Mutational trials on an antibody Fv against a putative pterin-4-alpha-carbinolamine dehydratase

The site on this putative pterin-4-alpha-carbinolamine dehydratase poses a problem of mixed chemistry. Its largely helical surface sets lysines, an arginine and acidic residues among leucines and isoleucines, so a binder must cover nonpolar patches without stranding the charges beside them. All structures and outcomes here come from computation, not experiment.

Target sequence: MTDLSQKHCVPCEGGDPPLTEEEEDGLIKKVNGWFLLRDGEHKIRKVFKLKSFKEAMRLVNSIATIAEKEGHHPDIYIFYNKVQIELFTHAVGGLSENDFIMASKIDLI

Starting Fv: VH: QVQLQQSGAELVRPGASVTLSCKASGYDFTDLNIHWVKQTPVHGLEWIGTIFPADGFDAYNQKFKGKAILTAGKSSSTAYMELRSLTSEDSAVYYCTGNYLATFYWGQGTLVTVSA VL: DVVMTQTPLSLPVSLGDQASISCRSSQSLDDENTMNFLHWYLQKPGQSPNLLIYKISNRASGVPDRFSGSGSGTDFTLKISRVEAEDLGVYFCSQSSIDSRTFGGGTKLEIK

The two are predicted to dock like this:
Amino acid sequence: MTDLSQKHCVPCEGGDPPLTEEEEDGLIKKVNGWFLLRDGEHKIRKVFKLKSFKEAMRLVNSIATIAEKEGHHPDIYIFYNKVQIELFTHAVGGLSENDFIMASKIDLI
Amino acid sequence: QVQLQQSGAELVRPGASVTLSCKASGYDFTDLNIHWVKQTPVHGLEWIGTIFPADGFDAYNQKFKGKAILTAGKSSSTAYMELRSLTSEDSAVYYCTGNYLATFYWGQGTLVTVSA
Amino acid sequence: DVVMTQTPLSLPVSLGDQASISCRSSQSLDDENTMNFLHWYLQKPGQSPNLLIYKISNRASGVPDRFSGSGSGTDFTLKISRVEAEDLGVYFCSQSSIDSRTFGGGTKLEIK
């Protein structure tokens, strides 16, 4: 079984198609607690609630380390002890496998 | 591959302080979470705290706040733990262990003996 | 603080037996938005602990398939389908989260 967290993000080219809805439906099952949003450009979202602002920032910094290493960056929203993460691939105008690779790695923090 | 090499055994007197080191090699040190764990026959394995070398951010087991201080030297790829005001209860084997995602590494352990 | 309780404390076996070790957490590890992970470690005599199973049921690299982990909520189990001499030592479960890591008291797997 190929574990998404063992994969690495690869650069997407402008003009590459986004994942199909069937592909999205398959990949969302391989990550934990992510919502698939299809109102507009497709993206995935997860909200984390931590015990404190300090722990929220620790999570954010851990995500930043992964994002820099993979070259694929989420949108990060911080509301005190809540962290909302959104993943989508601008170059394809929707979701790519990279978004799910990142989600799977974030799930292991 | 990734190795965590710990400093050698310490024989120290009550009331003193000691600093243990944990040098990482074979991986980007700033990508690792570094954890410190105390092992005694009485209490088994106890987590002391964690440091994120990338920014020096730390978290401690409440039991060890004030006893242990965690730091890291990014240029030397070395994590440090200072144990303060040593007593016989601090005699233990101390491990550093680190992870990136689901990949975990353990140091070989450092024996600390506190003896009058 | 999440308390991890292991049973049994000592598990004598004959080589080739099946072995089963239980770990119970004081709080559910299934909590929504949880970052609590259940791991199993083996500490062989004279060695540091080594990761055996991560996230309940995933074998670490190089771990034989005779090891399996299962469970949910507060109840977790490690099974060894056929014990070999190299499996002897002390097994620890642990939970880990962003701000807490705790270990079970250990289970010594030893020959009858």

Binder residues are marked HC (heavy chain) or LC (light chain), and unmarked residues belong to the target. Numbering is sequential along each chain. Each trial is built on, and compared with, the best design so far.

Trial 1. HC p.Tyr27Ala removes a CDR-H1 hydrogen bond to Lys69, while LC p.Lys55Phe replaces a CDR-L2 side chain resting on Leu108. The variant is far less likely to bind, by the model. It has no reliable pose, and neither mutation can be blamed individually.

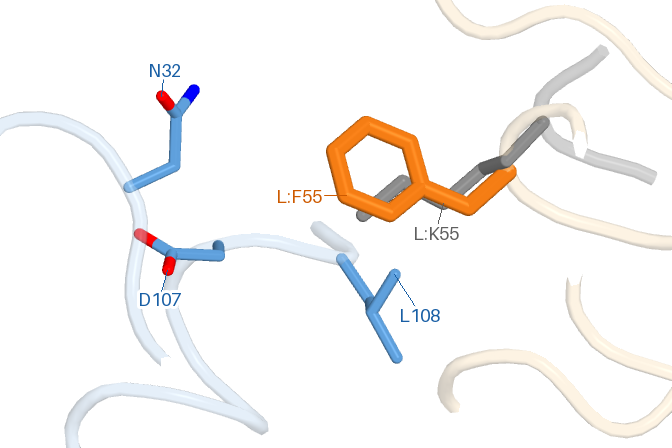
LC p.Lys55Phe near Asn32, Asp107 and Leu108, with the old side chain gray, the new one orange and target residues blue. Only one of the repeated predictions is pictured each time, with dashes for its possible hydrogen bonds; the discussion ignores those that don't recur across predictions.

Trial 2. HC p.Ala102Gly alters a CDR-H3 residue that grazes Leu108, and LC p.Met35Tyr a CDR-L1 residue lying against Phe48, Leu59 and Ile109. The pair is expected to hurt. The model cannot place the variant with confidence, so contacts offer no explanation.

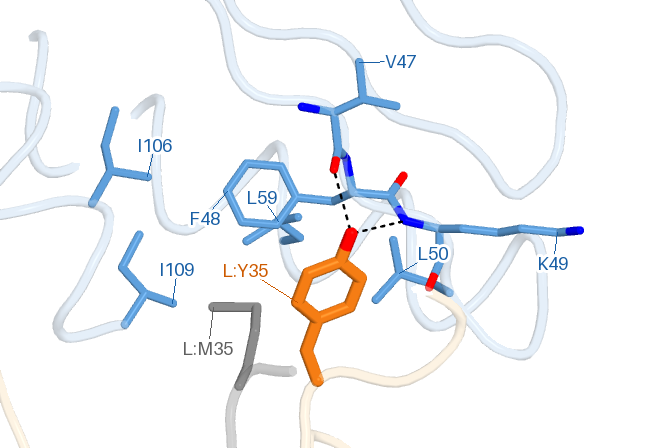
LC p.Met35Tyr with Phe48, Leu50, Leu59 and Ile109.

Trial 3. HC p.Ala102Gly alone deletes the methyl group next to Leu108. This too is expected to hurt, and the pose is again uncertain. Glycine may loosen CDR-H3. It could account for trial 2 by itself, leaving the effect of LC Tyr35 unknown.

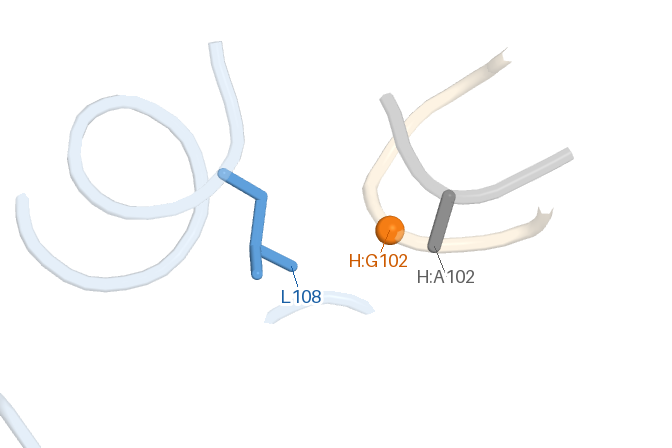
HC p.Ala102Gly beside Leu108.

Trial 4. HC p.Phe52Tyr adds a hydroxyl to a CDR-H2 ring lying on Arg58, and LC p.Phe37His replaces a CDR-L1 ring touching Leu108. The model finds this variant more likely to bind, and both mutations are carried forward. HC Tyr52 stays on Arg58, while LC His37 hydrogen-bonds to the backbone of Asp107 and Ile109. A small polar ring plausibly suits the exposed backbone there, although neither mutation is tested alone.

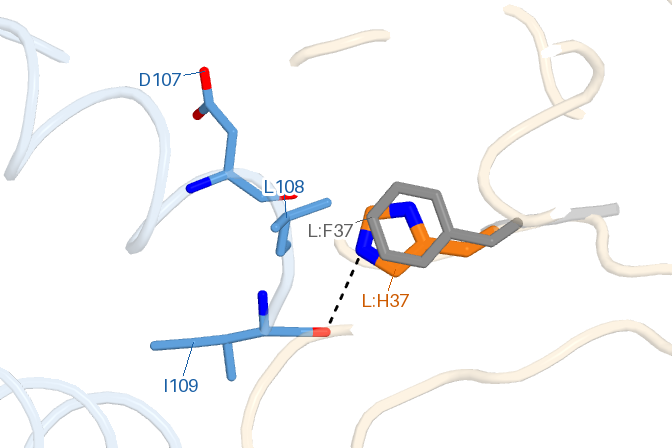
LC p.Phe37His with Asp107, Leu108 and Ile109.

Trial 5. HC p.Thr103Ile changes a CDR-H3 residue with no steady target contact, and LC p.Met35Pro removes the methionine from Phe48, Leu59 and Ile109. Together they are expected to help, and both are retained. HC Ile103 makes no lasting contact either, but LC Pro35 meets Leu50, and LC Asn33 gains hydrogen bonds to the backbone of Val47 and Lys49. Proline may shape CDR-L1 to fit this strand, though the credit cannot be divided.

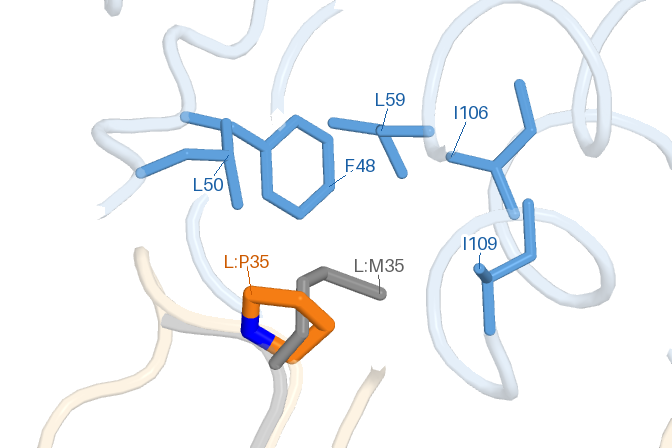
LC p.Met35Pro among Phe48, Leu50, Leu59 and Ile109.

Trial 6. HC p.Tyr52Trp enlarges the ring on Arg58, and LC p.Ile98Lys puts a charge where CDR-L3 covers Arg58 and Leu59. By the model, binding becomes far less likely. HC Trp52 keeps its contact, but LC Lys98 shifts to Leu50. The salt bridge from HC Asp55 to Arg58 disappears, as does the packing of LC Glu32 against Asn32 and Gly33. Lysine is probably ill suited to a nonpolar spot beside an arginine.

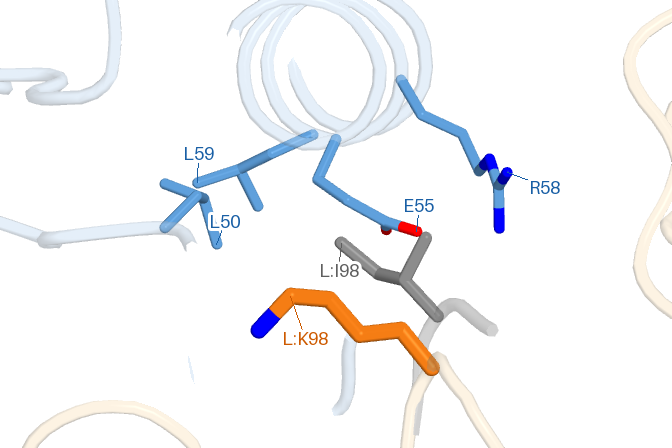
LC p.Ile98Lys with Leu50, Glu55, Arg58 and Leu59.

Trial 7. LC p.Glu32Trp replaces a CDR-L1 residue touching Asn32 and hydrogen-bonded to Gly33 and Lys46, and LC p.His37Tyr replaces the partner of the Asp107 and Ile109 backbone. The combination is expected to hurt. LC Trp32 loses Gly33, and LC Tyr37 still bonds to Asp107 but merely leans on Ile109. Extra aromatic bulk seems a poor substitute for the lost hydrogen bonds.

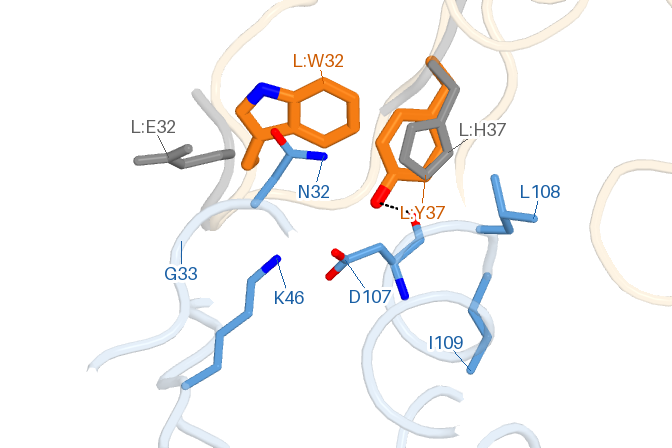
LC p.Glu32Trp and LC p.His37Tyr with Asn32, Gly33, Lys46, Asp107 and Ile109.

Trial 8. HC p.Tyr52Trp alone changes the ring on Arg58. It is expected to make little difference and is not retained. Tryptophan covers the arginine as tyrosine does, which points to LC Lys98 as the main liability in trial 6.

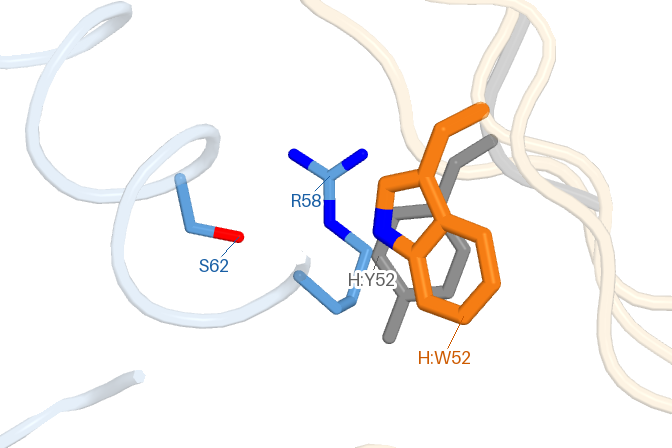
HC p.Tyr52Trp beside Arg58 and Ser62.

Trial 9. HC p.Asp31Gln neutralizes a CDR-H1 residue that touches Thr65 and pairs with Lys69, while HC p.Leu101Trp enlarges a CDR-H3 residue set among Ile66, Lys105 and Leu108. These mutations are expected to hurt greatly. No dependable pose emerges; crowding by tryptophan and loss of the salt bridge are both possible causes.

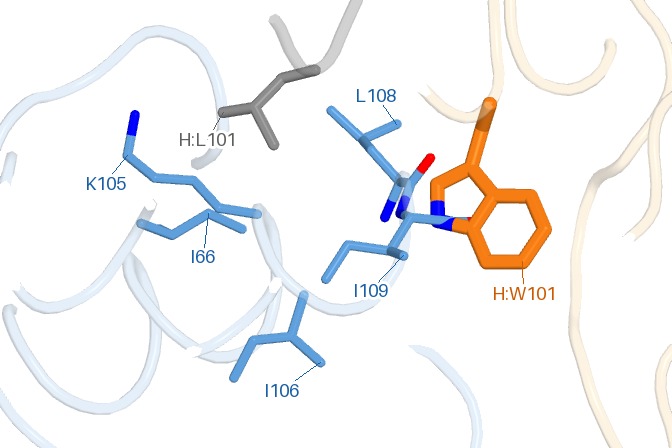
HC p.Leu101Trp, laid onto the earlier design's pose, with Ile66, Lys105 and Leu108.

Trial 10. LC p.Asp99Gln removes a CDR-L3 charge that pairs with Lys51 but sits against the like-charged Glu55. The variant is about as likely to bind, by the model, and is set aside. LC Gln99 still touches Glu55, and the lost attraction may cancel the relieved repulsion.

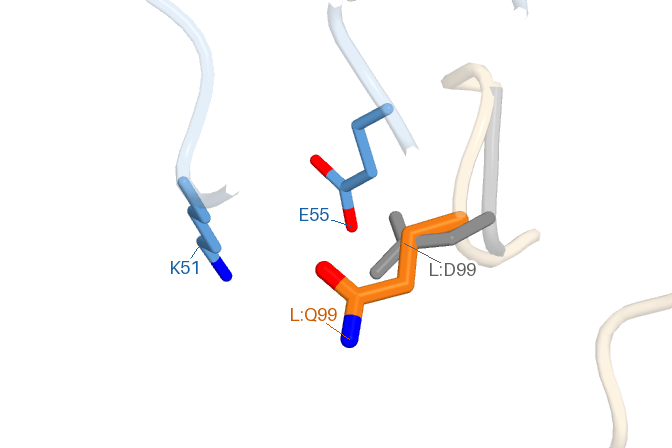
LC p.Asp99Gln near Lys51 and Glu55.

Trial 11. HC p.Tyr52Asp swaps the ring on Arg58 for an acid, and LC p.His37Arg lengthens the residue bonded to the Asp107 and Ile109 backbone. The model rates binding far less likely. HC Asp52 forms a salt bridge with Arg58, but HC Asp55 loses its own, along with its hydrogen bond to Asn61. LC Arg37 holds only Asp107. The new acid may simply displace its neighbor, and arginine may be too long to bridge the backbone groups.

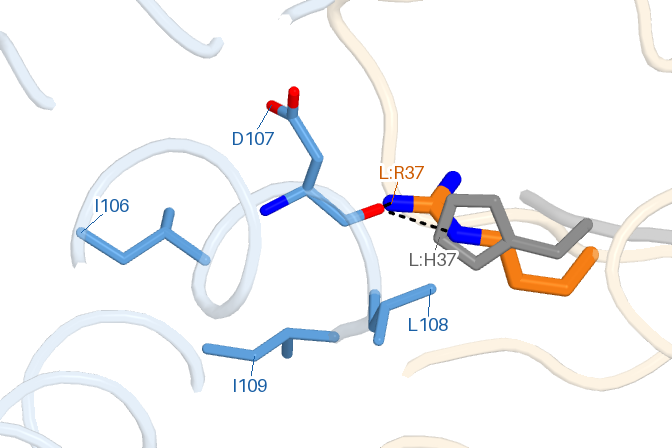
LC p.His37Arg with Asp107, Leu108 and Ile109.

Trial 12. LC p.Asn33Arg replaces the CDR-L1 residue bonded to the Val47 and Lys49 backbone, and LC p.Ile98Ala trims the side chain on Arg58 and Leu59. The two are expected to hurt. LC Arg33 keeps the main-chain bond to Lys49 but loses Val47, and LC Ala98 hardly reaches Arg58. Either loss could outweigh a new contact between LC Pro35 and Phe48.

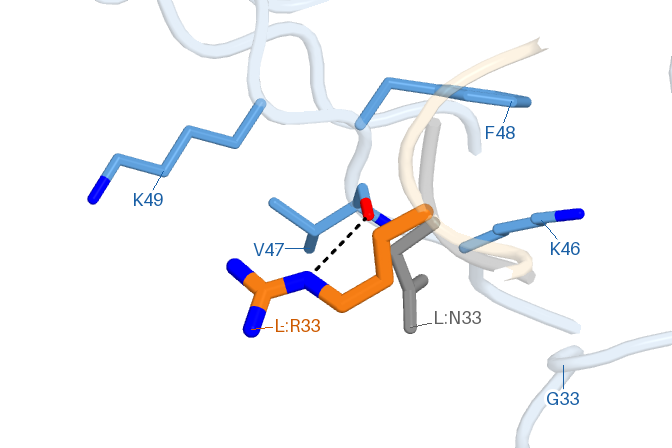
LC p.Asn33Arg with Lys46, Val47, Phe48 and Lys49.

Trial 13. HC p.Tyr52Asp again removes the ring from Arg58, now with LC p.Ile98Phe at the position covering Arg58 and Leu59. Little net change is expected, and neither mutation is kept. HC Asp52 pairs with Arg58, and LC Phe98 extends its reach to Leu50, Glu55 and Ile109, while HC Tyr27 lets go of Lys69 and LC Asp99 of Glu55. Either the wider packing offsets a cost of the aspartate, or LC Arg37 is the main problem in trial 11.

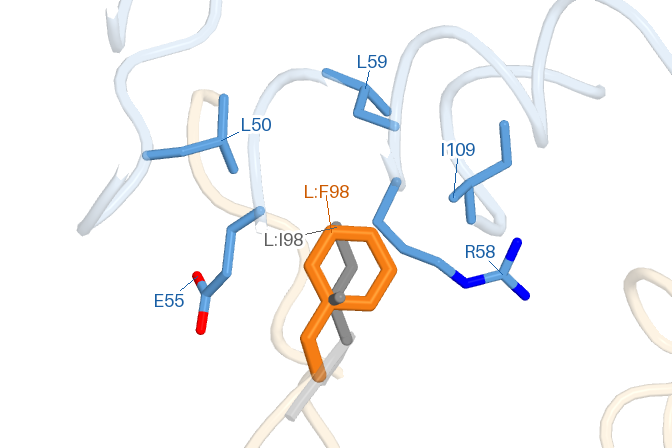
LC p.Ile98Phe among Leu50, Glu55, Arg58, Leu59 and Ile109.

Trial 14. HC p.Leu101Phe places a ring where leucine meets Ile66, Lys105 and Leu108. Binding is less likely, by the model. Phenylalanine touches the same residues, but HC Tyr100 leaves Ile66, and hydrogen bonds from HC Tyr27 to Lys69 and from LC His37 to Asp107 are lost. The larger side chain probably pushes its neighbors away, consistent with the tryptophan in trial 9.

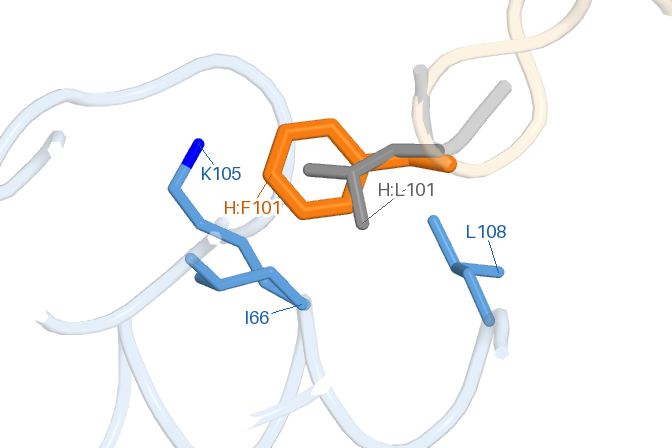
HC p.Leu101Phe with Ile66, Lys105 and Leu108.

Trial 15. HC p.Asp31Phe replaces the acid that touches Thr65 and pairs with Lys69. It is expected neither to help nor to hurt appreciably, and aspartate stays. The ring lies against both residues, so packing can apparently stand in for the salt bridge. This makes HC Trp101 the stronger suspect in trial 9.

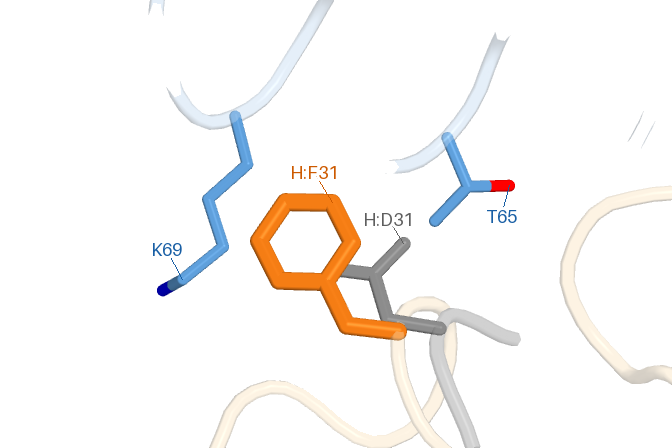
HC p.Asp31Phe beside Thr65 and Lys69.

Trial 16. LC p.Asp99Ala cuts back the acid that pairs with Lys51 and sits against Glu55. This is expected to help greatly, and it is carried forward. LC Ala99 rests on Glu55, which HC Phe57 now also reaches, although HC Tyr27 loses Lys69 and HC Tyr100 loses Ile66. Glutamine also removes the charge but brings no gain, so alanine's small size probably matters, perhaps by allowing a closer fit around Glu55.

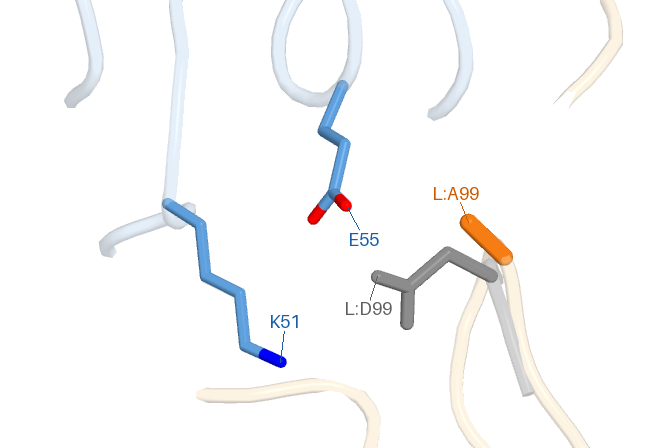
LC p.Asp99Ala near Lys51 and Glu55.

Trial 17. HC p.Asp58Gly removes a CDR-H2 side chain from a residue holding Lys54 by a salt bridge and a backbone hydrogen bond. LC p.Glu32Tyr alters the residue touching Asn32, Gly33 and Lys46. The variant is far less likely to bind, by the model. HC Gly58 makes no steady contact, HC Phe57 leaves Lys54, HC Asp55 loses Asn61, and LC Tyr32 lacks the hydrogen bond to Gly33. Small packing gains elsewhere do not compensate. A loosened CDR-H2 is a plausible cause, though the tyrosine may contribute.

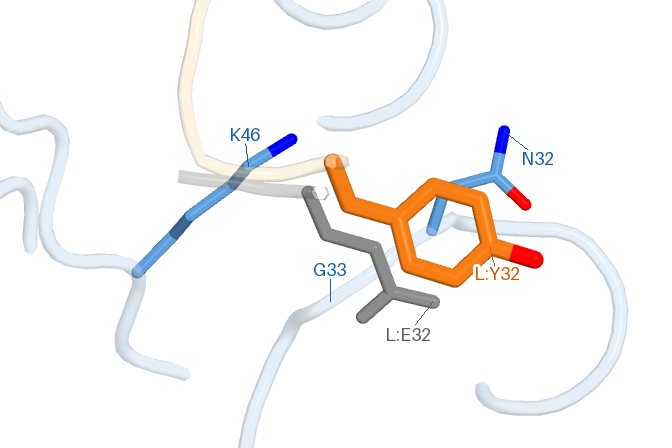
LC p.Glu32Tyr with Asn32, Gly33 and Lys46.

Trial 18. HC p.Tyr52Phe restores the original ring on Arg58, and LC p.Tyr54Pro replaces a framework residue lying on Leu108. The pair is expected to hurt severely. HC Phe52 stays on Arg58, but LC Pro54 has no lasting contact, HC Asp58 releases Lys54 and HC Phe57 leaves Glu55. Proline, which uncovers Leu108 and may distort the framework, is the likelier cause, but it is not tested alone.

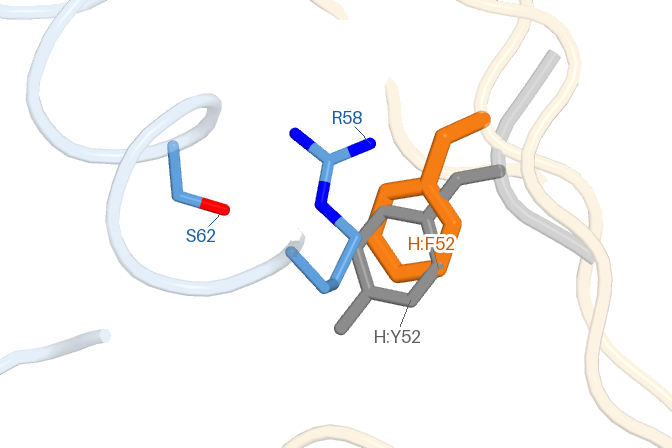
HC p.Tyr52Phe beside Arg58 and Ser62.

The best design overall is that of trial 16, carrying HC p.Phe52Tyr, HC p.Thr103Ile, LC p.Met35Pro, LC p.Phe37His and LC p.Asp99Ala. By the model, it is far more likely to bind than the starting Fv, and its interface is predicted with confidence.

Final Fv: VH: QVQLQQSGAELVRPGASVTLSCKASGYDFTDLNIHWVKQTPVHGLEWIGTIYPADGFDAYNQKFKGKAILTAGKSSSTAYMELRSLTSEDSAVYYCTGNYLAIFYWGQGTLVTVSA VL: DVVMTQTPLSLPVSLGDQASISCRSSQSLDDENTPNHLHWYLQKPGQSPNLLIYKISNRASGVPDRFSGSGSGTDFTLKISRVEAEDLGVYFCSQSSIASRTFGGGTKLEIK

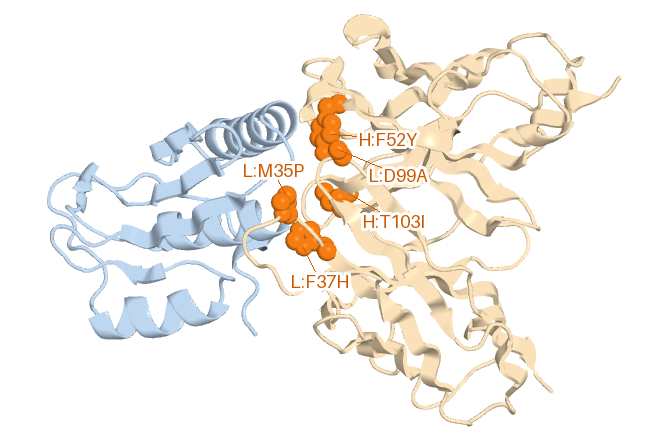
The whole final complex, with the target pale blue, the binder pale orange and side chains that differ from the start as orange spheres.

For this target, the predictions favor nonpolar side chains of suitable size: leucine at HC 101 against Ile66, Lys105 and Leu108, isoleucine or possibly phenylalanine at LC 98 against Arg58 and Leu59, and a small alanine at LC 99 beside Glu55. Around the basic residues, they favor a ring at HC 52 over Arg58 and acids at HC 55 and HC 58 facing Arg58 and Lys54, while HC 31 can meet Lys69 with either an acid or a ring. The target's exposed backbone appears best served by the polar LC Glu32, LC Asn33 and LC His37, with LC Pro35 on Leu50, although this evidence comes from paired mutations. The clearest things to avoid are aromatic bulk at HC 101, glycine at HC 102 and lysine at LC 98. With less certainty, the predictions also disfavor larger residues at LC 32, LC 33 and LC 37, glycine at HC 58 and proline at LC 54.